User: What is the target, and where does the binder sit on it?

Reply: It is a low molecular weight phosphatase family protein from unclassified Caldilineaceae, possibly a single domain of it. The binder, a nanobody, covers a site where loops and a short stretch of strand lie between helices, mixing hydrophobic side chains with arginines and aspartates.

User: The target sequence is MHSSPAAPPAVLFVCTLNYYRSRFAHLYFNHLAKGTGLRAESRGLVVDRSRMQGMSYYAGQALQVVGVDVTEGDKRDPVQLTELDIRQAGRLIALCRSEHEPVVAARFPAYWDRFEYWDVLDIDARHTNAALGRDCRRQVERLWMDLRRDIGIG

The starting nanobody is QVQLQESGGGLVQAGGSLRLSCTTSGLTSRIKSLSWFRQAPGEEREFVGAIWWTGDFTDYADSVKGRFTISRDNAKNTFYLQMNSLKTEDTAVYYCAASAFINVRGPQWVKYWGQGTQVTVSS

This is the structural model for those sequences.
């Protein structure tokens, strides 16, 4: 018996490692969109599970600041972006154009123009909680407000 | 708000051709795709095809590949469904649609619908 996976996500957030930035965006979006039928997921362009397991402690801290109750399932390992993910997701968002567009173009040349590229510039490790909370939070909130309006929730 | 108006439906013989038009207004930059769906009596709406707002990517249902083509004219705020080699099973009400999503294979991804135009293919 095959159990079906969950329906494809309405939004797929992508960063390099799927350890920190895309995890924050993904879980915060789902918090905002709870009960609406919209769901986000996240992936990494170059996942290295030999060095990165679970989710960044600092992403968890940033999520608690914005009121997200992180579950054990949410702390899953980073997941590598696949062509199937690209073909199925409703929207594709790479969080930083300067960092991510060249990698997407190199790894997925047939699909690079399917991505929206945000300008959440490299959130250096020294700025992670404050910068992530400010820049990424605002972009996720703007996306949700736009989709809420366009999906007919208001 | 986004408004969509179909035109060009009618009666056509099998093997014939027909071009549907969808005039659009109120499209914002948040609209990422324009698409066509169809619905035969007693059936659910079925995806026919879609085009990205940029025009660089198109997707078609297997049942219409090679026979139907989506195109657009941004100067006229209109997009088209060119239907060639029509079959009786293509008989349906055709709807144009606009969505904030690029992968719109199911109607659940679509918020904005036109009123529909009837296409009838006789043998």
């Amino acid at each position: 018996m095959h159990s079906s996976p969950a329906a494809p996500p309405a939004v797929l957030f992508v960063c390099t490692l799927n350890y920190y930035r895309s995890r924050f965006a993904h879980l915060y979006f789902n918090h905002l969109a709870k009960g609406t039928g919209l769901r986000a997921e996240s992936r990494g362009l170059v996942v290295d599970r030999s060095r990165m397991q679970g989710m960044s402690y600092y992403a968890g801290q940033a999520l608690q600041v914005v009121g997200v109750d992180v579950t054990e399932g949410d702390k899953r390992d980073p997941v590598q972006l696949t062509e199937l993910d690209i073909r199925q997701a409703g929207r594709l968002i790479a969080l930083c154009r300067s960092e991510h567009e060249p990698v997407v173009a190199a790894r997925f040349p047939a699909y690079w123009d399917r991505f929206e590229y945000w300008d959440v510039l490299d959130i250096d490790a020294r700025h992670t909680n404050a910068a992530l909370g400010r820049d990424c939070r605002r972009q996720v909130e703007r996306l949700w407000m736009d989709l809420r309006r366009d999906i007919g929730i208001g | 708000q986004v408004q969509l108006q179909e035109s060009g439906g009618g009666l056509v013989q099998a093997g014939g051709s027909l071009r549907l038009s969808c005039t659009t207004s109120g499209l914002t930059s948040r609209i990422k795709s324009l698409s066509w769906f169809r619905q035969a009596p007693g059936e659910e709406r079925e995806f026919v095809g879609a085009i990205w707002w940029t025009g660089d990517f198109t997707d078609y249902a297997d049942s219409v590949k090679g026979r139907f083509t989506i195109s657009r004219d941004n100067a006229k705020n209109t997009f088209y469904l060119q239907m060639n080699s029509l079959k009786t099973e293509d008989t349906a009400v055709y709807y144009c649609a606009a969505s904030a999503f690029i992968n719109v294979r199911g109607p659940q991804w679509v918020k904005y619908w036109g009123q529909g135009t009837q296409v009838t293919v006789s043998s």

How do they fit together?

Reply: All complexes here are computer models, so every binding outcome is a prediction, not a measurement. Residues are numbered sequentially along each chain, without an antibody scheme.

The nanobody's CDR3 lies along target residues Ala89 to Arg91 and reaches Ala10, Leu147, Asp150 and Ile151. CDR1 faces the target's Arg91 and the helix bearing Asp146 and Asp150, while CDR2 meets its Asp113 and Arg114. This design is the current lead until a mutant beats it.

User: What does N103A do in CDR3?

Reply: It is predicted to impair binding severely. The binder's Asn103 rests against target Ala89 and hydrogen-bonds to its backbone. Alanine has no amide to make that bond, which may be why the mutant cannot be placed reliably on the target.

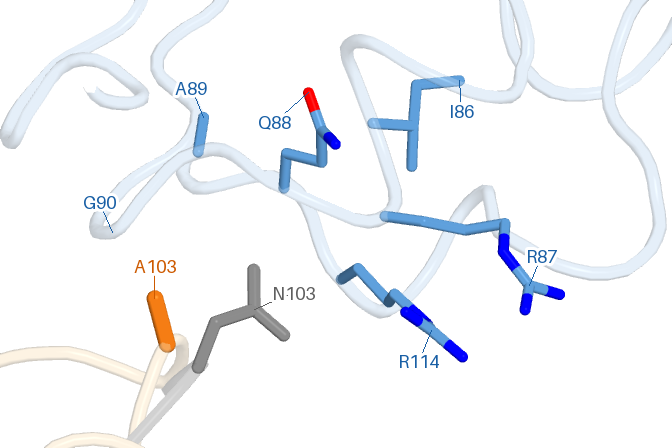
N103A overlaid on the earlier design's pose near target Ala89 and Gly90, with the old side chain gray, the new one orange and target residues blue. Each close-up shows one of several predicted models, with close polar atoms joined by dashes; a bond that most other predictions lack is treated as absent in the text.

User: And F101G with I102L, just before it in the loop?

Reply: Together they are predicted to impair binding greatly. The binder's Phe101 nestles among target Ala10, Gly90, Arg91, Leu147 and Ile151, while Ile102 pairs its backbone with target Gly90 and leans on Arg114. The mutant has no dependable binding position. Glycine removes the whole ring and loosens the backbone, a plausible cause, but the two mutations cannot be separated.

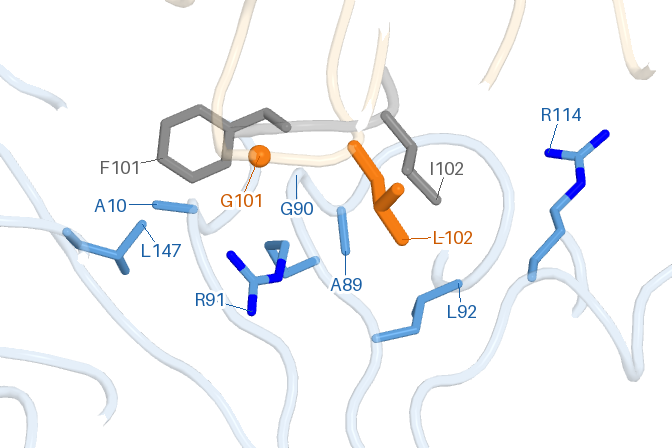
F101G and I102L overlaid on the earlier design's pose, with target Ala10, Gly90, Arg91, Arg114 and Leu147.

User: What about I102K alone?

Reply: The prediction is heavily impaired binding, with no trustworthy arrangement of the complex. Lysine trades a compact, branched hydrocarbon for a flexible, positive chain beside target Arg114. Repulsion and poorer packing could both contribute.

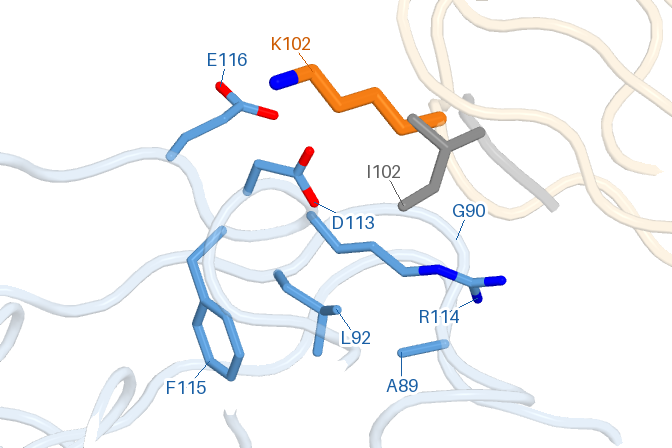
I102K with target Gly90, Leu92 and Arg114.

User: How does F101Q fare?

Reply: It too is predicted to impair binding sharply, and the model settles on no clear pose. Glutamine is fairly long but polar, so it probably cannot stand in for a ring against target Ala10, Leu147 and Ile151. This single mutation shows that the binder's Phe101 matters in its own right.

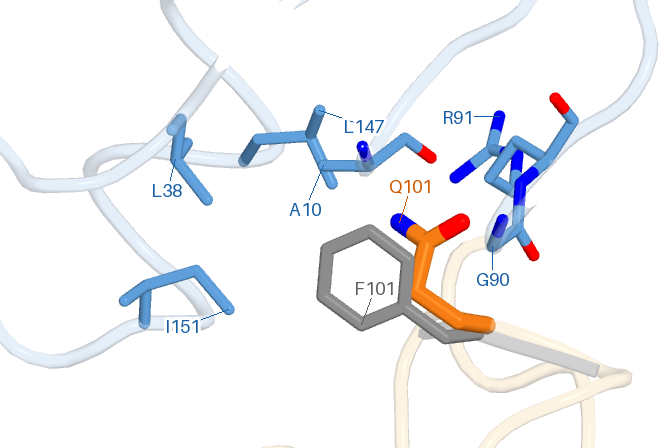
F101Q overlaid on the earlier design's pose, with target Ala10, Leu147 and Ile151.

User: What happens with A100P, also in CDR3?

Reply: This mutation is predicted to improve binding, and the mutant becomes the current lead. The binder's Ala100 offers only a backbone hydrogen bond to target Arg91, whereas proline lies against target Leu147 and Asp150. Binder Trp109 also gains contact with target Pro9, and binder Tyr112 packs against Asp150, although Phe101 loses touch with target Ile151. The ring may help by filling space beside the helix and steadying the loop.

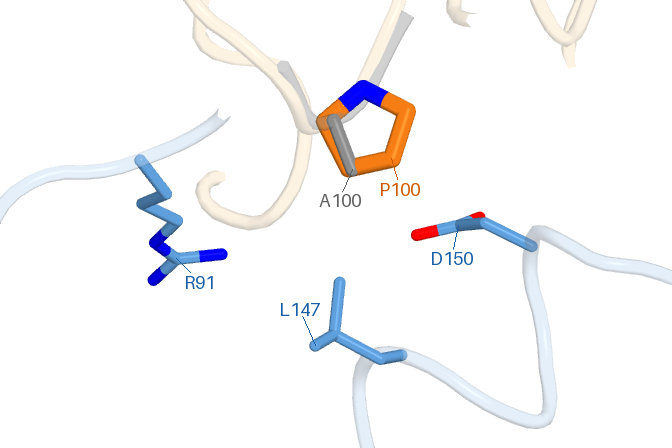
A100P with target Arg91, Leu147 and Asp150.

User: What about T54K in CDR2 with P107Q in CDR3?

Reply: Binding is predicted to improve, so both mutations join the current lead. Neither position touches the target consistently, before or after, and the contacts leave the gain unexplained.

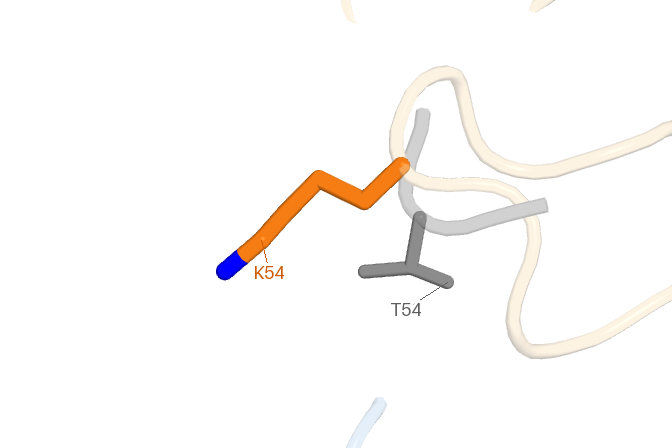
T54K, with no target residue near enough to be drawn.

User: And I102E combined with Y112K, both in CDR3?

Reply: The pair is predicted to impair binding badly. The binder's Glu102 keeps the backbone bond to target Gly90 and forms a salt bridge with Arg114, but gives up the isoleucine's contact with target Leu92. Binder Lys112 has no lasting contact, whereas tyrosine packs and hydrogen-bonds with target Asp150. Either loss could be responsible, and the new salt bridge does not rescue the mutant.

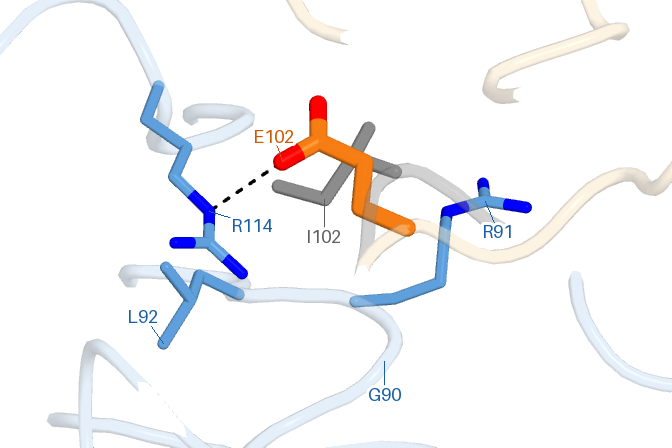
I102E with target Gly90, Leu92 and Arg114.

User: What does K32S do in CDR1?

Reply: Predicted binding is greatly impaired, and no convincing complex emerges. The binder's Lys32 lies against target Arg91, so removing a like charge might seem helpful. However, serine also loses the long chain that does the packing, and the positive charge may be useful with target Glu116 nearby.

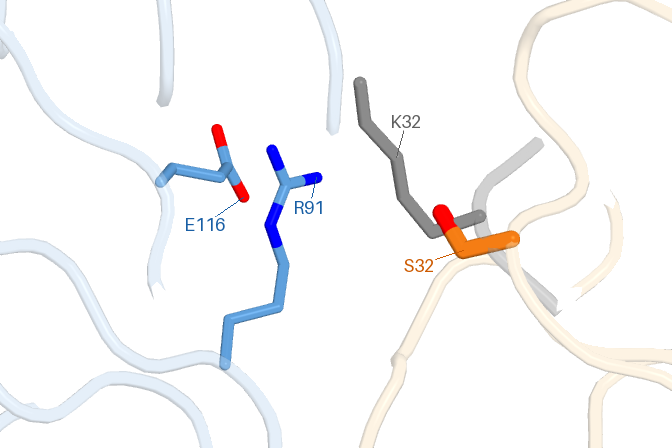
K32S with target Arg91 and Glu116.

User: How about W109L with Y112W in CDR3?

Reply: These are predicted to impair binding. The binder's Trp109 spreads across target Pro8, Pro9, Ala10 and Gly90, but leucine reaches only Ala10. Binder Trp112 still touches target Asp150, without the tyrosine's hydrogen bond. Both the smaller covered surface and the missing hydroxyl are plausible costs.

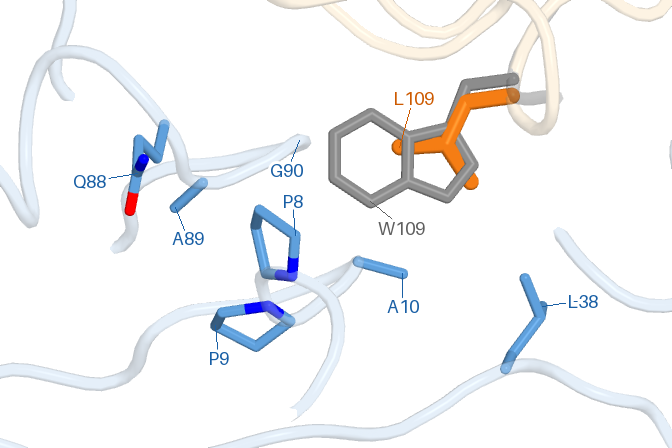
W109L with target Pro8, Pro9, Ala10 and Gly90.

User: What comes of R30D and I31L in CDR1?

Reply: The models predict strongly impaired binding. The binder's Arg30 lies along target Asp146 and Arg149 and forms a salt bridge with Asp150. Aspartate puts a negative charge near Asp150 instead, and binder Tyr112 loses its hold on that same residue. Binder Leu31 drops a contact that is only marginal with isoleucine. Charge reversal is the likelier culprit, though it is not tested alone.

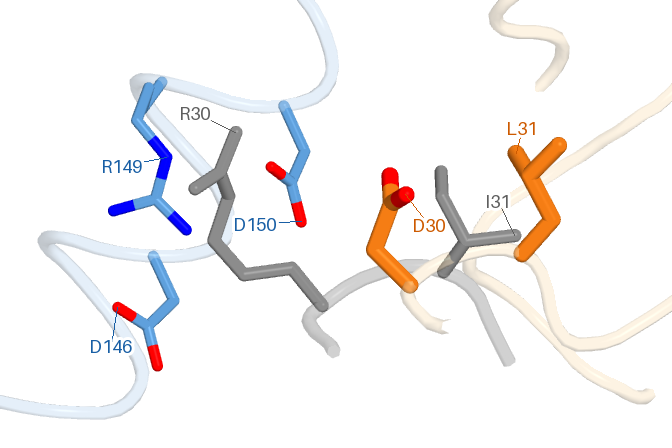
R30D and I31L with target Asp146, Arg149 and Asp150.

User: And I102R?

Reply: It is predicted to impair binding. Arginine keeps the backbone pairing with target Gly90 and the contact with Leu92, and adds hydrogen bonds to the backbones of target Ile86 and Ala89. But it leaves target Arg114, the nanobody shifts, and its Trp109 comes away from target Pro9 and Ala10. The extra bonds apparently do not repay the disturbed fit.

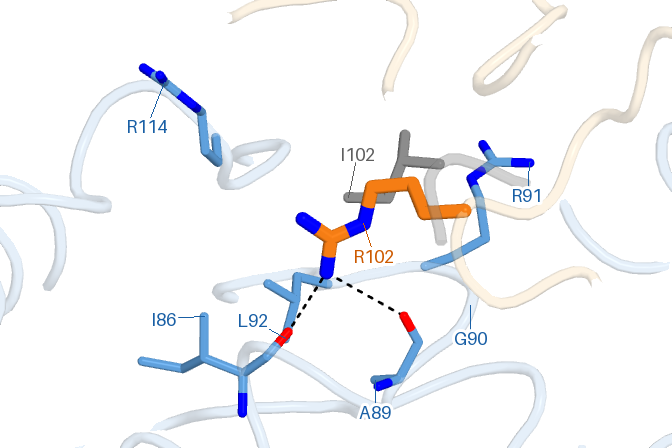
I102R with target Ile86, Ala89, Gly90, Leu92 and Arg114.

User: What about P100E together with W109E?

Reply: That combination is predicted to impair binding drastically, leaving no reliable pose. One glutamate replaces the binder's proline beside target Leu147 and the acidic Asp150. The other replaces the tryptophan covering target Pro8 to Ala10. Neither spot looks suited to a negative charge, though the blame cannot be apportioned.

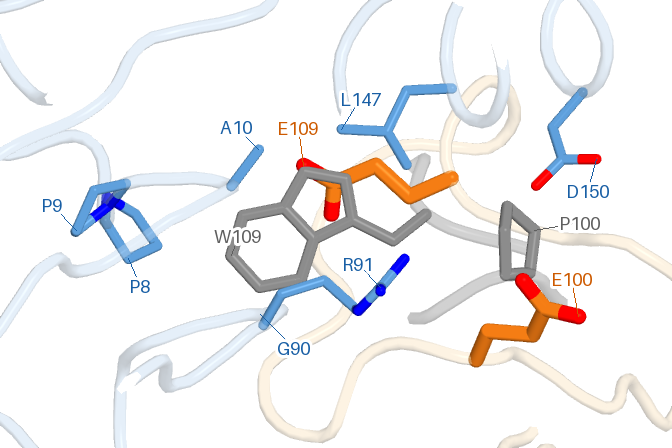
P100E and W109E with target Pro8, Pro9, Ala10, Leu147 and Asp150.

User: How does G106N in CDR3 turn out?

Reply: Improved binding is predicted, making this mutant the current lead. The binder's Gly106 has no persistent contact, and asparagine only grazes target Pro8. Elsewhere, binder Trp109 gains a hydrogen bond to the backbone of target Gln88, while binder Asn103 loses a backbone bond to target Gly90. The benefit may come from a small reshaping of the loop.

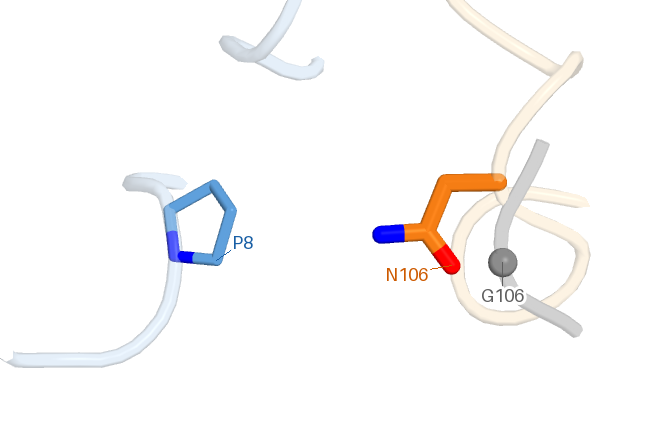
G106N with target Pro8.

User: And R30K in CDR1 with F57Y in CDR2?

Reply: Although both are conservative, they are predicted to impair binding severely. The binder's Lys30 forms a salt bridge with target Asp146 but lacks arginine's bridge to Asp150, and binder Pro100 also loses contact with Asp150. Binder Tyr57 rests on target Arg114 just as phenylalanine does. The lost hold on Asp150 is the more visible explanation, suggesting that charge alone cannot replace arginine's reach, but the tyrosine may contribute.

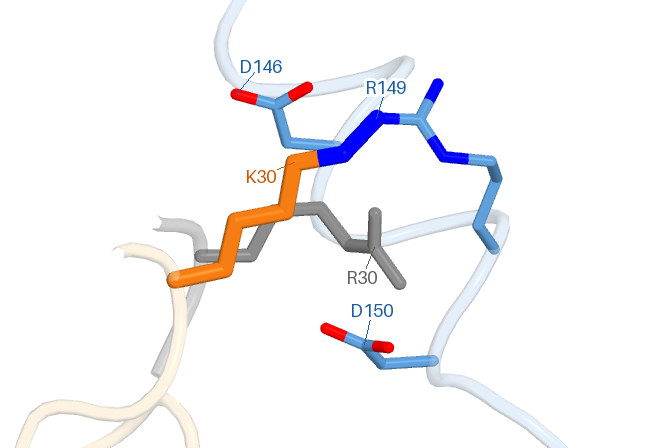
R30K with target Asp146, Arg149 and Asp150.

User: What does P100V do?

Reply: Valine is predicted to impair binding. Like proline, it touches target Leu147 and Asp150 and makes a backbone hydrogen bond to Arg91, so its own contacts do not explain the difference. The binder's Trp109 loses its bond to target Gln88, perhaps reflecting a subtly different loop shape.

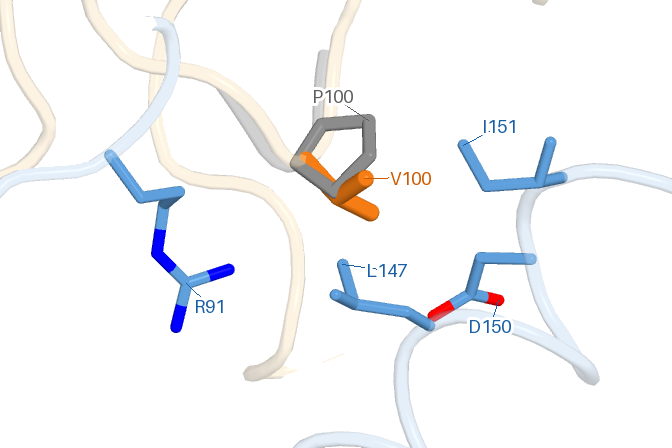
P100V with target Arg91, Leu147 and Asp150.

User: What about F101W with K111S in CDR3?

Reply: This mutant is predicted to impair binding by a wide margin. The binder's Trp101 keeps the phenylalanine's contacts and also reaches target Leu38, while Ser111 loses the lysine's contact with target Ile151. The larger ring may crowd its pocket, or the lysine's packing may matter; the pair cannot tell us which.

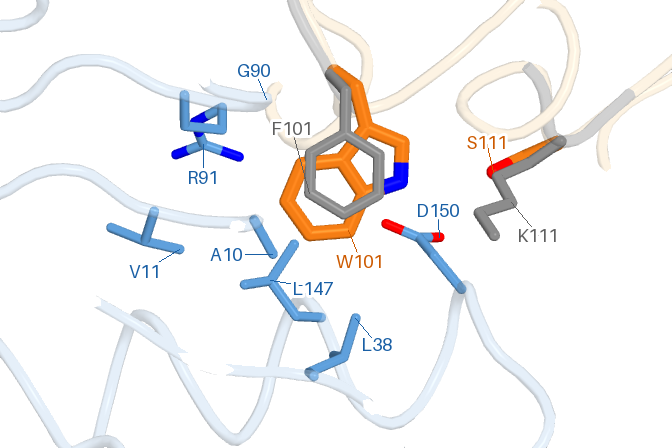
F101W and K111S with target Ala10, Leu38, Arg91 and Leu147.

User: And F57S with P100F?

Reply: They are predicted to improve binding, and both enter the current lead. The binder's Ser57 gives up packing against target Arg114 for a hydrogen bond to Asp113, while binder Trp52 now contacts Arg114. Binder Phe100 keeps the backbone bond to target Arg91 and the contact with Asp150, though not with Leu147. Binder Lys32 also gains a salt bridge with target Glu116. The new polar contacts may outweigh the losses, but neither mutation can take sole credit.

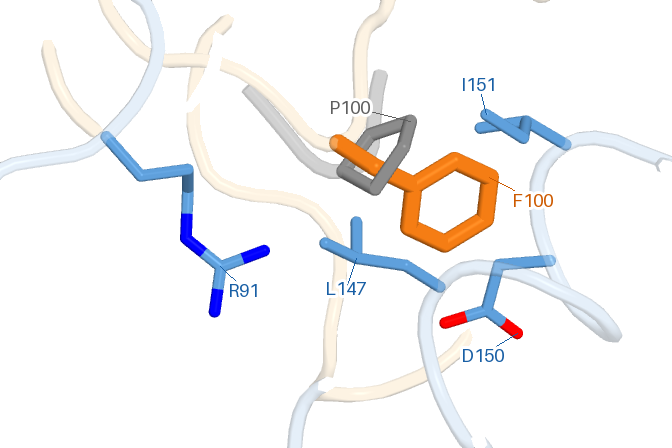
P100F with target Arg91, Leu147, Asp150 and Ile151.

User: Which design is best overall?

Reply: That last mutant, which carries T54K, F57S, A100F, G106N and P107Q relative to the start. It is predicted to bind far better than the starting nanobody, with a confidently modeled interface. Its sequence is QVQLQESGGGLVQAGGSLRLSCTTSGLTSRIKSLSWFRQAPGEEREFVGAIWWKGDSTDYADSVKGRFTISRDNAKNTFYLQMNSLKTEDTAVYYCAASFFINVRNQQWVKYWGQGTQVTVSS

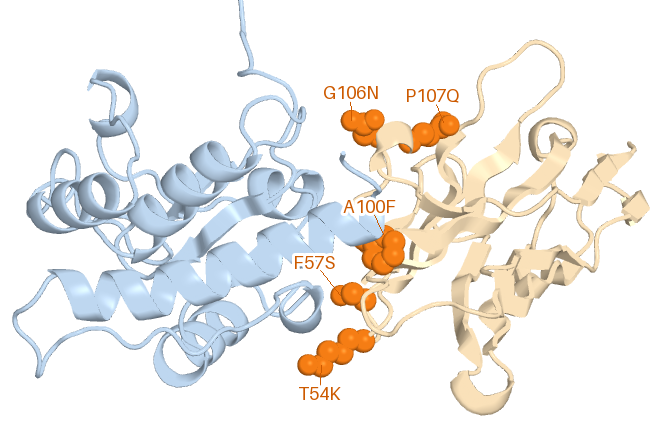
The whole final complex, with the target pale blue, the binder pale orange and side chains that differ from the start shown as orange spheres.

User: So what does this target want from a binder?

Reply: The predictions favor a core of three CDR3 residues: Phe101 in the hydrophobic pocket by target Ala10 and Leu147, Ile102 against target Leu92 and Arg114 with its backbone paired to Gly90, and Asn103 bonded to the target backbone around Ala89. They also favor keeping the binder's long, positive Lys32 by target Arg91 and Glu116.

On evidence from paired mutations only, they favor binder Arg30 and Tyr112 facing target Asp150, and the broad ring of Trp109 over target Pro8 to Ala10. At binder position 100, proline outperforms alanine and valine, and phenylalanine does well alongside Ser57. Peripheral positions offer room for gains, as with Asn106 and the Lys54 and Gln107 pair.

The predictions argue against a polar residue at binder position 101, a charge at 102, or shortening Asn103 or Lys32. An added salt bridge or hydrogen bond is not expected to help if it costs the existing fit.